Interviewer: The target is a GNAT family acetyltransferase from Lactobacillales.

Target sequence: MKLDQVRVAQLSDLEGVVALYKTVCDHQSLDKYGAKWTWGEYPSVDGLRDFIQQATVVVGIKDNQIIAAGVMTTGEEYPDVDWPTKASEQEIGIWHLIAVHPDYRRTGISHQLLDGLLDEARREGKKVIHLDVLADNLPSEKLYSKIGFRIIKELIIHYDDIGDQQAKVMEYQL

Starting binder: SSYPWGRKSEIPIFIRLFMTQLRAARPEGGEEETERRAREDEALERELFSMSPDEARARIRELRAQ

A model of the two together, with the target as the first chain:
């Protein structure tokens, strides 16, 4: 399956972005694997607006509907990790909130979204992308590895909504 | 500069993003000025992390408008 478009979101996209993340959060009780987000805390409407305005949100569109999205911020978030790729904080992208609509999973949409995020990271001058993935979220880890991410370290990360979780931090070198 | 490692929610992410953007907008200074700014940044970051989510957002908006 192919997306009709992959692009950077604008504020006019907020309603569609909110709808996607609400759908993903509502579906989580049925998911065997995945992120454990709490709608209204992480993510929230206000948070998604701020990400669109102050960071980078990339969306995947099919039939005039946003069915995939991801967030990229700039800067260091893992100061205790000895990352193989050295970069200034301005050259570090961090990915958050990677989501695909539940009805479009296992269709190749995730890979197309991530390629769009990489294209934007290149345009922004990033040298490396950092992310974390829950240790038991093996499908997401496998997807990132297939794209070209490497697992760097396993550690405990505190999430305000779900507490301390075992996670893997990964990097992609641009 | 340091703040609680491993906190993943919207507000910690926005605070860290704001601090990164603040540093990007500064001209380079000498060694003494760089150290002073680092201490000021640590103090500002601690202040932002001590606020409620709504207060931290408002404070960041205020600082961006300057």
């Amino acid at each position: 399956m192919k997306l009709d478009q992959v692009r950077v979101a604008q504020l006019s996209d907020l309603e569609g972005v909110v709808a996607l993340y609400k759908t993903v959060c509502d579906h989580q009780s049925l998911d065997k694997y995945g992120a454990k987000w709490t709608w209204g805390e992480y993510p929230s409407v206000d948070g998604l607006r701020d990400f669109i305005q102050q960071a980078t949100v990339v969306v995947g569109i099919k039939d005039n509907q946003i069915i995939a999205a991801g967030v990229m911020t700039t800067g260091e978030e893992y100061p205790d990790v000895d990352w193989p790729t050295k970069a200034s904080e301005q050259e570090i992208g961090i990915w958050h909130l990677i989501a695909v609509h539940p009805d479009y999973r296992r269709t190749g949409i995730s890979h197309q979204l991530l390629d769009g995020l990489l294209d934007e990271a290149r345009r922004e001058g990033k040298k490396v992308i950092h992310l974390d993935v829950l240790a038991d979220n093996l499908p997401s880890e496998k997807l990132y590895s297939k794209i070209g991410f490497r697992i760097i370290k396993e550690l405990i990360i505190h999430y305000d909504d779900i507490g301390d979780q075992q996670a893997k931090v990964m990097e992609y070198q641009l | 500069s340091s703040y609680p490692w491993g906190r993943k929610s919207e507000i910690p992410i926005f605070i860290r993003l704001f601090m990164t953007q603040l540093r990007a907008a500064r001209p380079e200074g000498g060694e003494e000025e760089t150290e002073r700014r680092a201490r000021e940044d640590e103090a500002l970051e601690r202040e932002l992390f001590s606020m409620s989510p709504d207060e931290a957002r408002a404070r960041i908006r205020e600082l961006r408008a300057q």

All structures and outcomes here are computed predictions, with nothing measured experimentally. What does R23Q do in the binder's first helix?

Designer: It scores far below the starting design. Arginine forms a salt bridge with the target's E89, whereas neutral glutamine finds no steady partner. The binder's T20 loses its hold on E89 too, so the charge pair may anchor this stretch of helix.

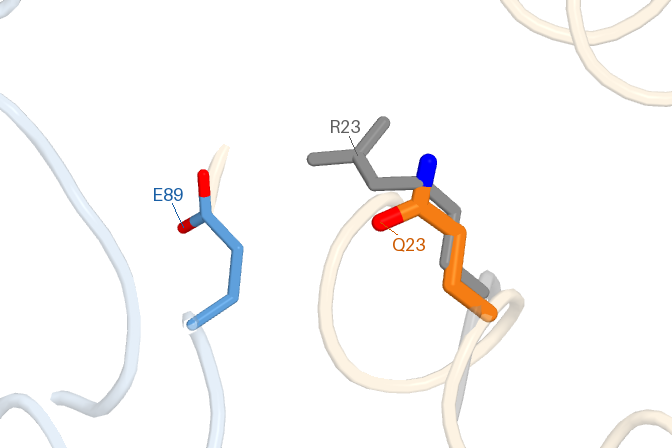
R23Q beside target E89, with the old side chain gray, the new one orange and target residues blue. In every panel, a dashed line is a polar contact in that particular model; the discussion ignores those that don't recur across predictions.

Interviewer: And E10D, earlier in that helix?

Designer: That scores below the incumbent, still the starting design. The shorter aspartate keeps a hydrogen bond to target S44 and reaches F51, but gives up S44's backbone and P43. The binder's W5 also loses much of its packing, so the cost may extend beyond position 10.

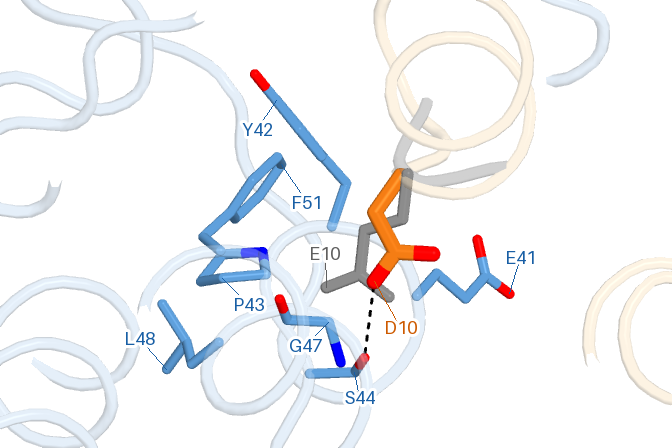
E10D with target Y42, P43, S44, G47 and F51.

Interviewer: What about R7K, R16H, A24T and R64Y together?

Designer: The design lands far below the incumbent. The three helix mutations keep their contacts, but loop residue 7 trades the target's H158 and D160 for H96. Binder K8 also loses its salt bridges to target E77 and D132. A disturbed loop is a plausible cause, though no single mutation can be blamed.

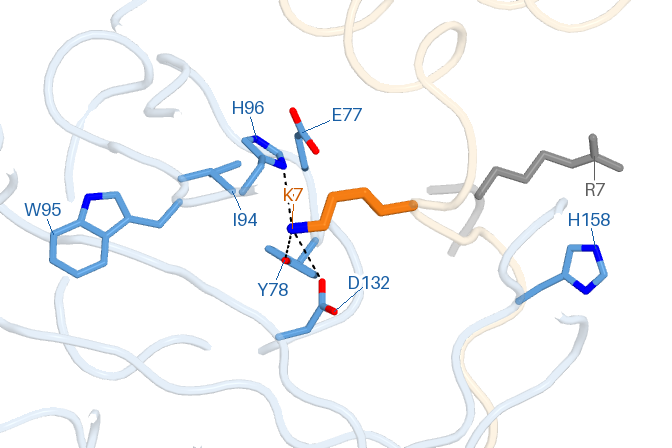
R7K with target E77, H96, D132 and H158.

Interviewer: How does W5P fare in the N-terminal loop?

Designer: It scores about level. Tryptophan lies against target E77, Y78, P79 and L155, while proline makes no lasting contact. Even with a few neighboring contacts lost as well, that large aromatic ring appears dispensable.

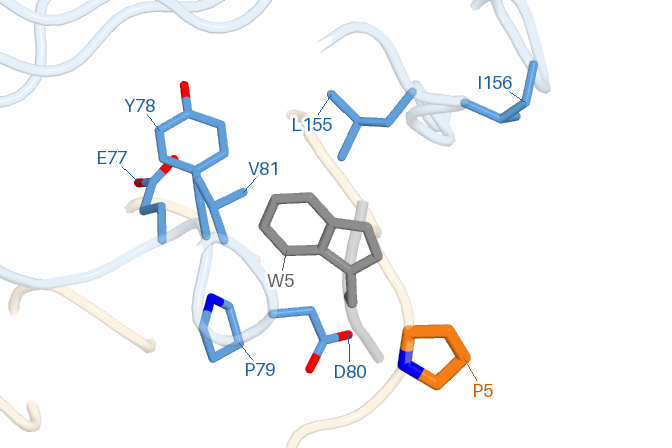
W5P with target E77, Y78, P79 and L155.

Interviewer: And R7S, in the same loop?

Designer: The score is essentially unchanged. Arginine has a salt bridge to target D160 and a backbone hydrogen bond to H158; serine simply hydrogen-bonds to D160. A positive charge seems unnecessary here.

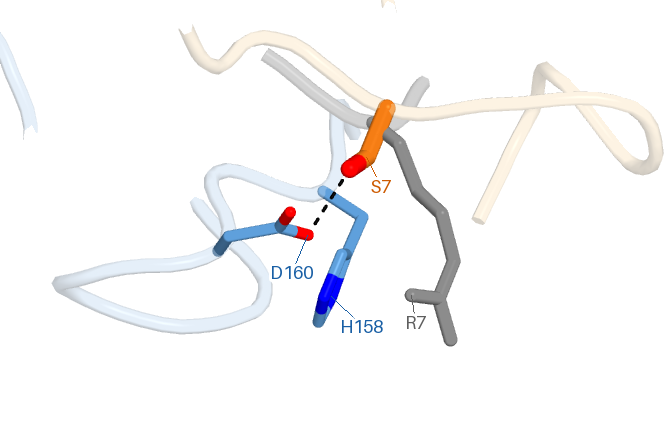
R7S with target H158 and D160.

Interviewer: What happens with R64Y alone, in the third helix?

Designer: It falls below the incumbent. Tyrosine still rests on target Q54 but lacks arginine's hydrogen bond, and binder R7 loses its backbone bond to H158. Flexible arginine may suit Q54 better, although tyrosine keeps that hydrogen bond in the earlier combination, so the explanation is tentative.

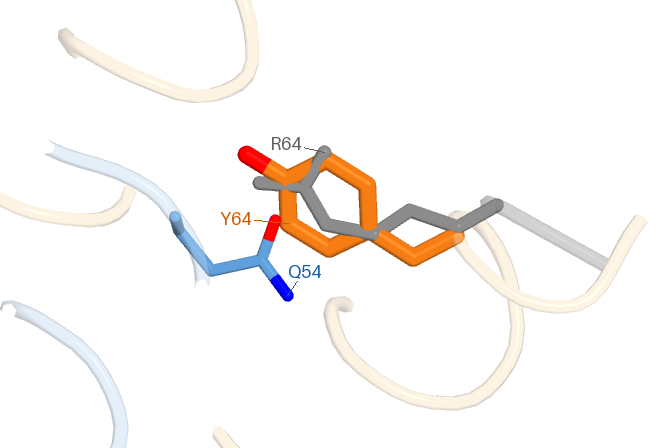
R64Y beside target Q54.

Interviewer: Suppose W5P, R7G, E10D and E28P go in together?

Designer: This design scores above the incumbent and replaces it, carrying all four forward. P5 and G7 only graze target E77 and D160, D10 keeps just Y42, and loop position 28 has no steady contact either way. Binder K8 even loses its bridge to E77, so these contacts don't explain the gain. Proline and glycine may change the loops' preferred shapes. Since E10D alone scores lower and W5P alone is neutral, context evidently matters.

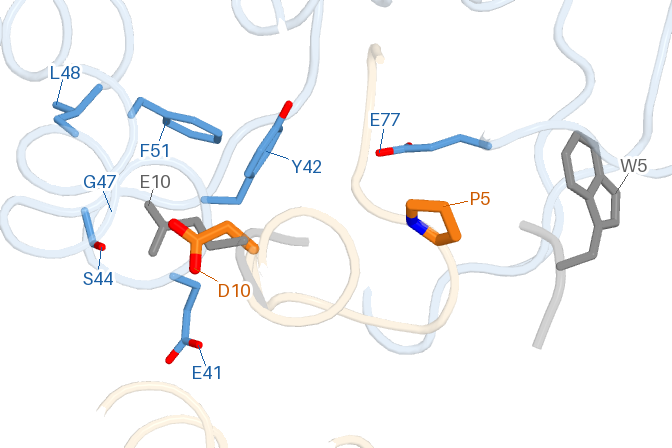
E10D and W5P with target Y42, S44, G47 and E77.

Interviewer: On that background, what does R57N do in the third helix?

Designer: It roughly ties the new incumbent. Arginine touches target D46 and forms a salt bridge with D50, and the shorter, neutral asparagine does neither. This charge pair appears to contribute much less than the one at position 23.

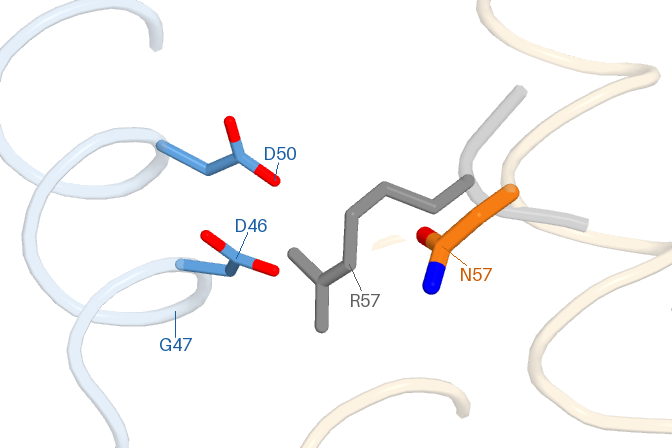
R57N with target D46, G47 and D50.

Interviewer: How about S1Q, P4R, A24I and P28E?

Designer: Together they score below the incumbent. S1's backbone hydrogen-bonds to target Y42, W95 and H96, whereas glutamine only brushes other residues. Loop position 4 moves from Y42 to E77. I24 still meets Q90, though binder T20 loses its backbone bond there, and position 28 stays out of contact. Dislodging the N-terminus may matter, but the mutations aren't separated.

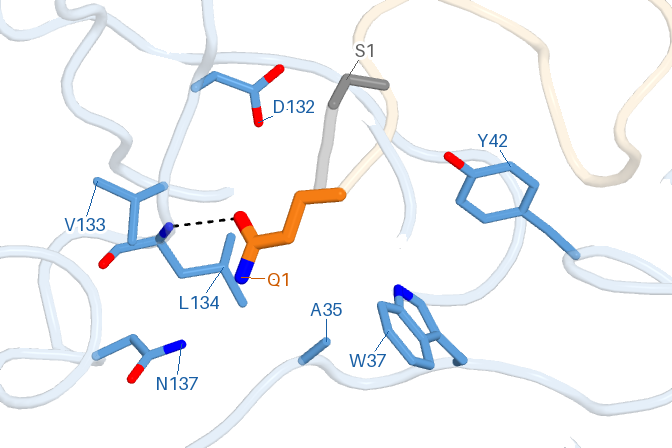
S1Q with target A35, W37, Y42 and N137.

Interviewer: What comes of Y3F, near the N-terminus?

Designer: The score barely moves. Removing the hydroxyl costs a hydrogen bond to the backbone of target K36, but the ring still sits against K36, Y159 and I162 and adds W37. The hydroxyl seems optional.

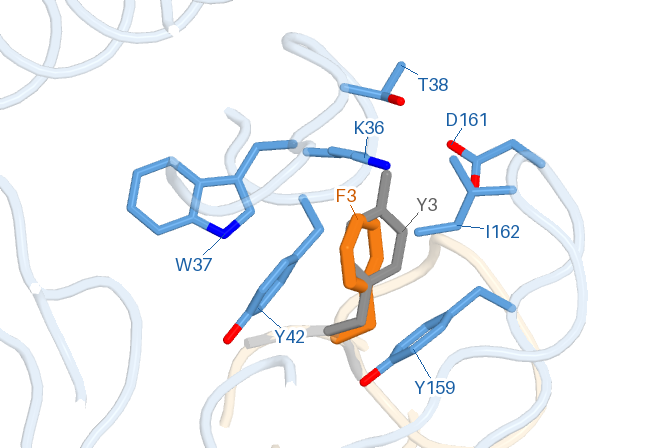
Y3F with target K36, W37, Y159 and I162.

Interviewer: And G6E, further along the loop?

Designer: It comes out about even with the incumbent. Glycine only skims target H158 and D160, and glutamate finds no stable partner, suggesting this position has little role at the interface.

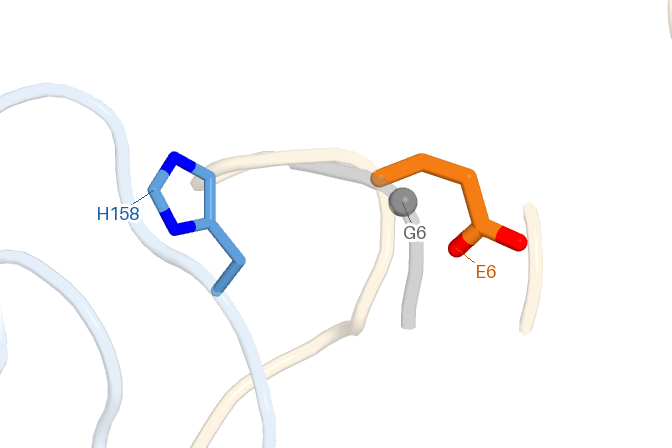
G6E near target H158.

Interviewer: What do S2A, D10A, Q21S and R61Q do as a set?

Designer: They score far below the incumbent, and the binder can't be placed reliably. In the incumbent, S2 hydrogen-bonds to target W37 and D132, D10 touches Y42, and Q21 bonds to Q54's backbone. R61, in the third helix, pairs with D50 while lying near the like-charged R49. Removing or shortening so many polar groups could undo the fit, but their individual shares are unknown.

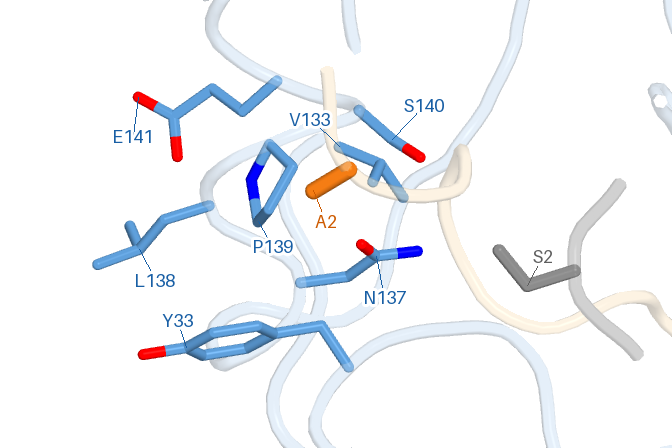
S2A, laid onto the incumbent's pose, with target Y33, V133, N137 and L138.

Interviewer: What about F14L, in the first helix?

Designer: Leucine scores above the incumbent, and this design takes over. Phenylalanine lies against target G47, D50 and F51; leucine keeps D50 and F51. Meanwhile, binder K8 regains its salt bridge to E77, hydrogen-bonds to H96 and touches I157. I infer that the smaller hydrophobic side chain lets the helix and preceding loop settle more snugly.

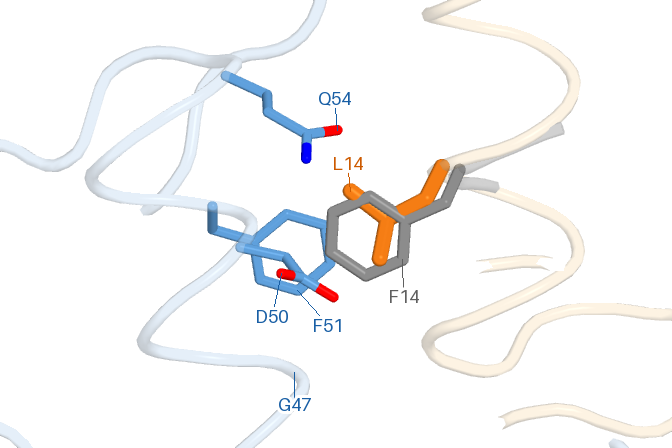
F14L with target G47, D50, F51 and Q54.

Interviewer: With L14 in place, how do S9M, D10I, T20D and A24H fare?

Designer: The score drops far below the incumbent's, with no dependable binding pose. The original S9, D10 and T20 hydrogen-bond to target D160, S44 and E89 respectively, and A24 nestles against Q90. Methionine and isoleucine can't supply those side-chain bonds, aspartate could repel E89, and histidine adds bulk. Any of these might contribute.

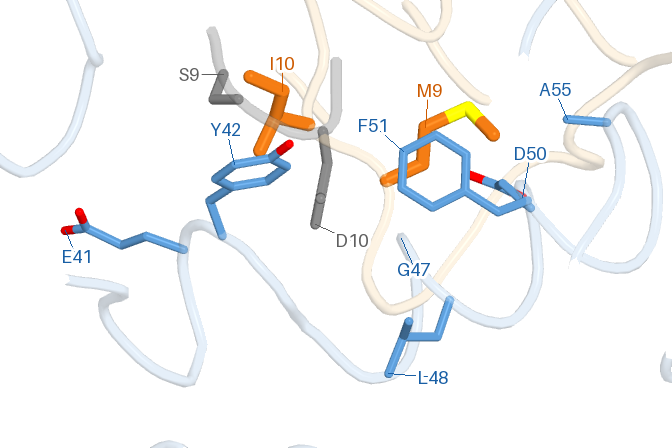
D10I and S9M, laid onto the incumbent's pose, with target Y42, G47, D50 and F51.

Interviewer: And E45M, in the second helix?

Designer: It scores about the same. Neither glutamate nor methionine makes steady contact with the target, which probably explains the tolerance.

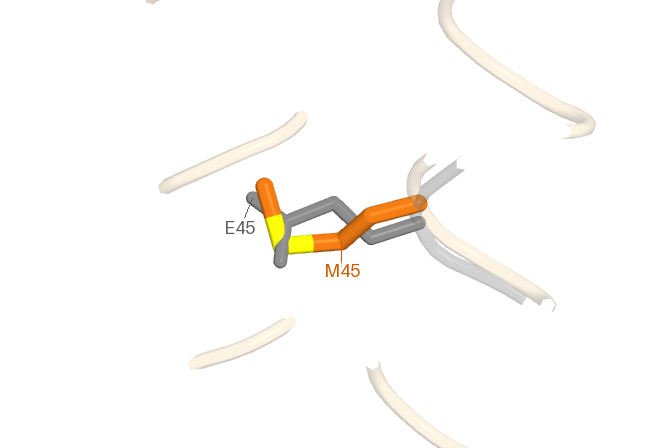
E45M, with no target residue close enough to draw.

Interviewer: What does R23L do?

Designer: It ends up far below the incumbent. Leucine loses the salt bridge to target E89 and the pose shifts. Binder Y3 and D10 pick up some packing, but K8 loses H96, I157 and its backbone bond to H158. Polar glutamine and hydrophobic leucine both score poorly here, which points to arginine's charge and reach.

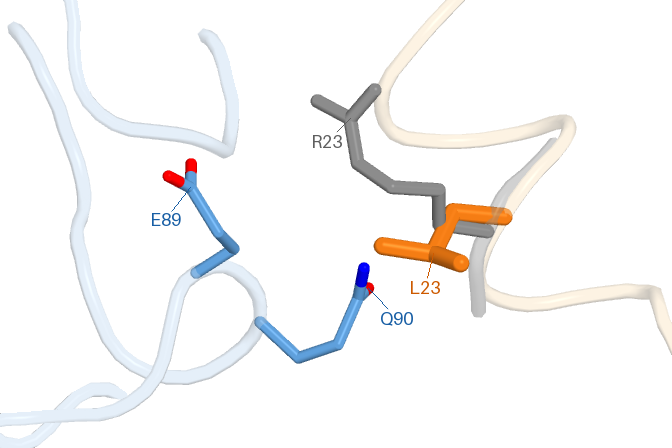
R23L with target E89 and Q90.

Interviewer: And K8R, D10N, I13K and T20I together?

Designer: That design scores far below the incumbent, and its placement is uncertain. K8, just before the first helix, bridges target E77 and D132 and hydrogen-bonds to Y78 and H96, a site that bulkier arginine may not fit. I13K puts a charge where isoleucine meets Y42, F51 and H96. T20I removes the hydroxyl that bonds to E89, and D10N neutralizes the group facing S44. Which matters most is unresolved.

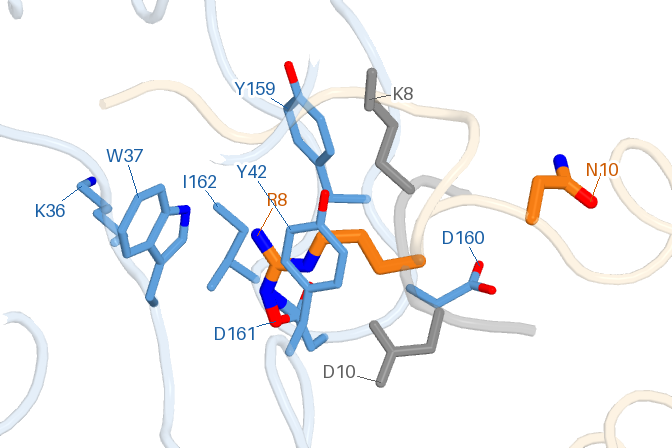
K8R and D10N with target Y42, Y159 and D160.

Interviewer: Which design stands best overall?

Designer: The one carrying W5P, R7G, E10D, F14L and E28P. It scores far above the start and has a confidently predicted interface.

Final binder: SSYPPGGKSDIPILIRLFMTQLRAARPPGGEEETERRAREDEALERELFSMSPDEARARIRELRAQ

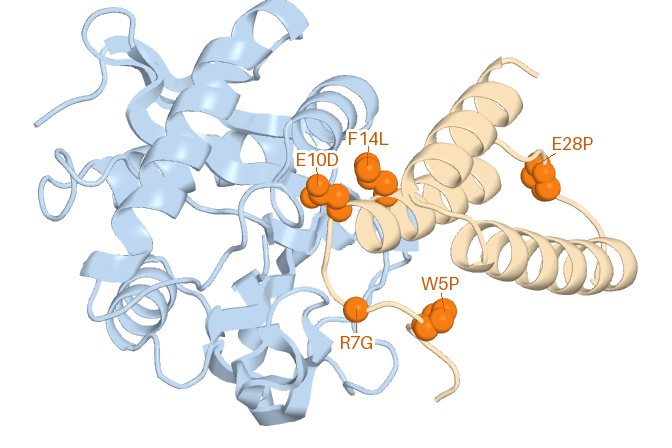
The final complex, with the target pale blue, the binder pale orange and side chains that differ from the start as orange spheres.

Interviewer: So what does this target want from a binder?

Designer: The predictions favor positive charges at particular acidic sites. The clearest is binder R23 against target E89. Binder K8 between E77 and D132 also looks central, though it never changes alone, and R16 adds a bridge to E77.

Between those sites, the favored helix presents medium-sized hydrophobic residues: I13 against target Y42 and F51, L14 in preference to phenylalanine against D50 and F51, and L17 against A55, T73 and T74. Polar residues complete the modelled fit, with binder S9 bonding to D160, D10 to S44, T20 to E89, and Q21 and R64 to Q54. Support for most of these comes only from contacts or combined mutations.

Binder positions 5, 6, 7, 45 and 57 tolerate the substitutions tried, and position 3 accepts phenylalanine. The predictions argue against neutral residues at 23, tyrosine at 64, and replacing several hydrogen-bonding or hydrophobic interface residues at once.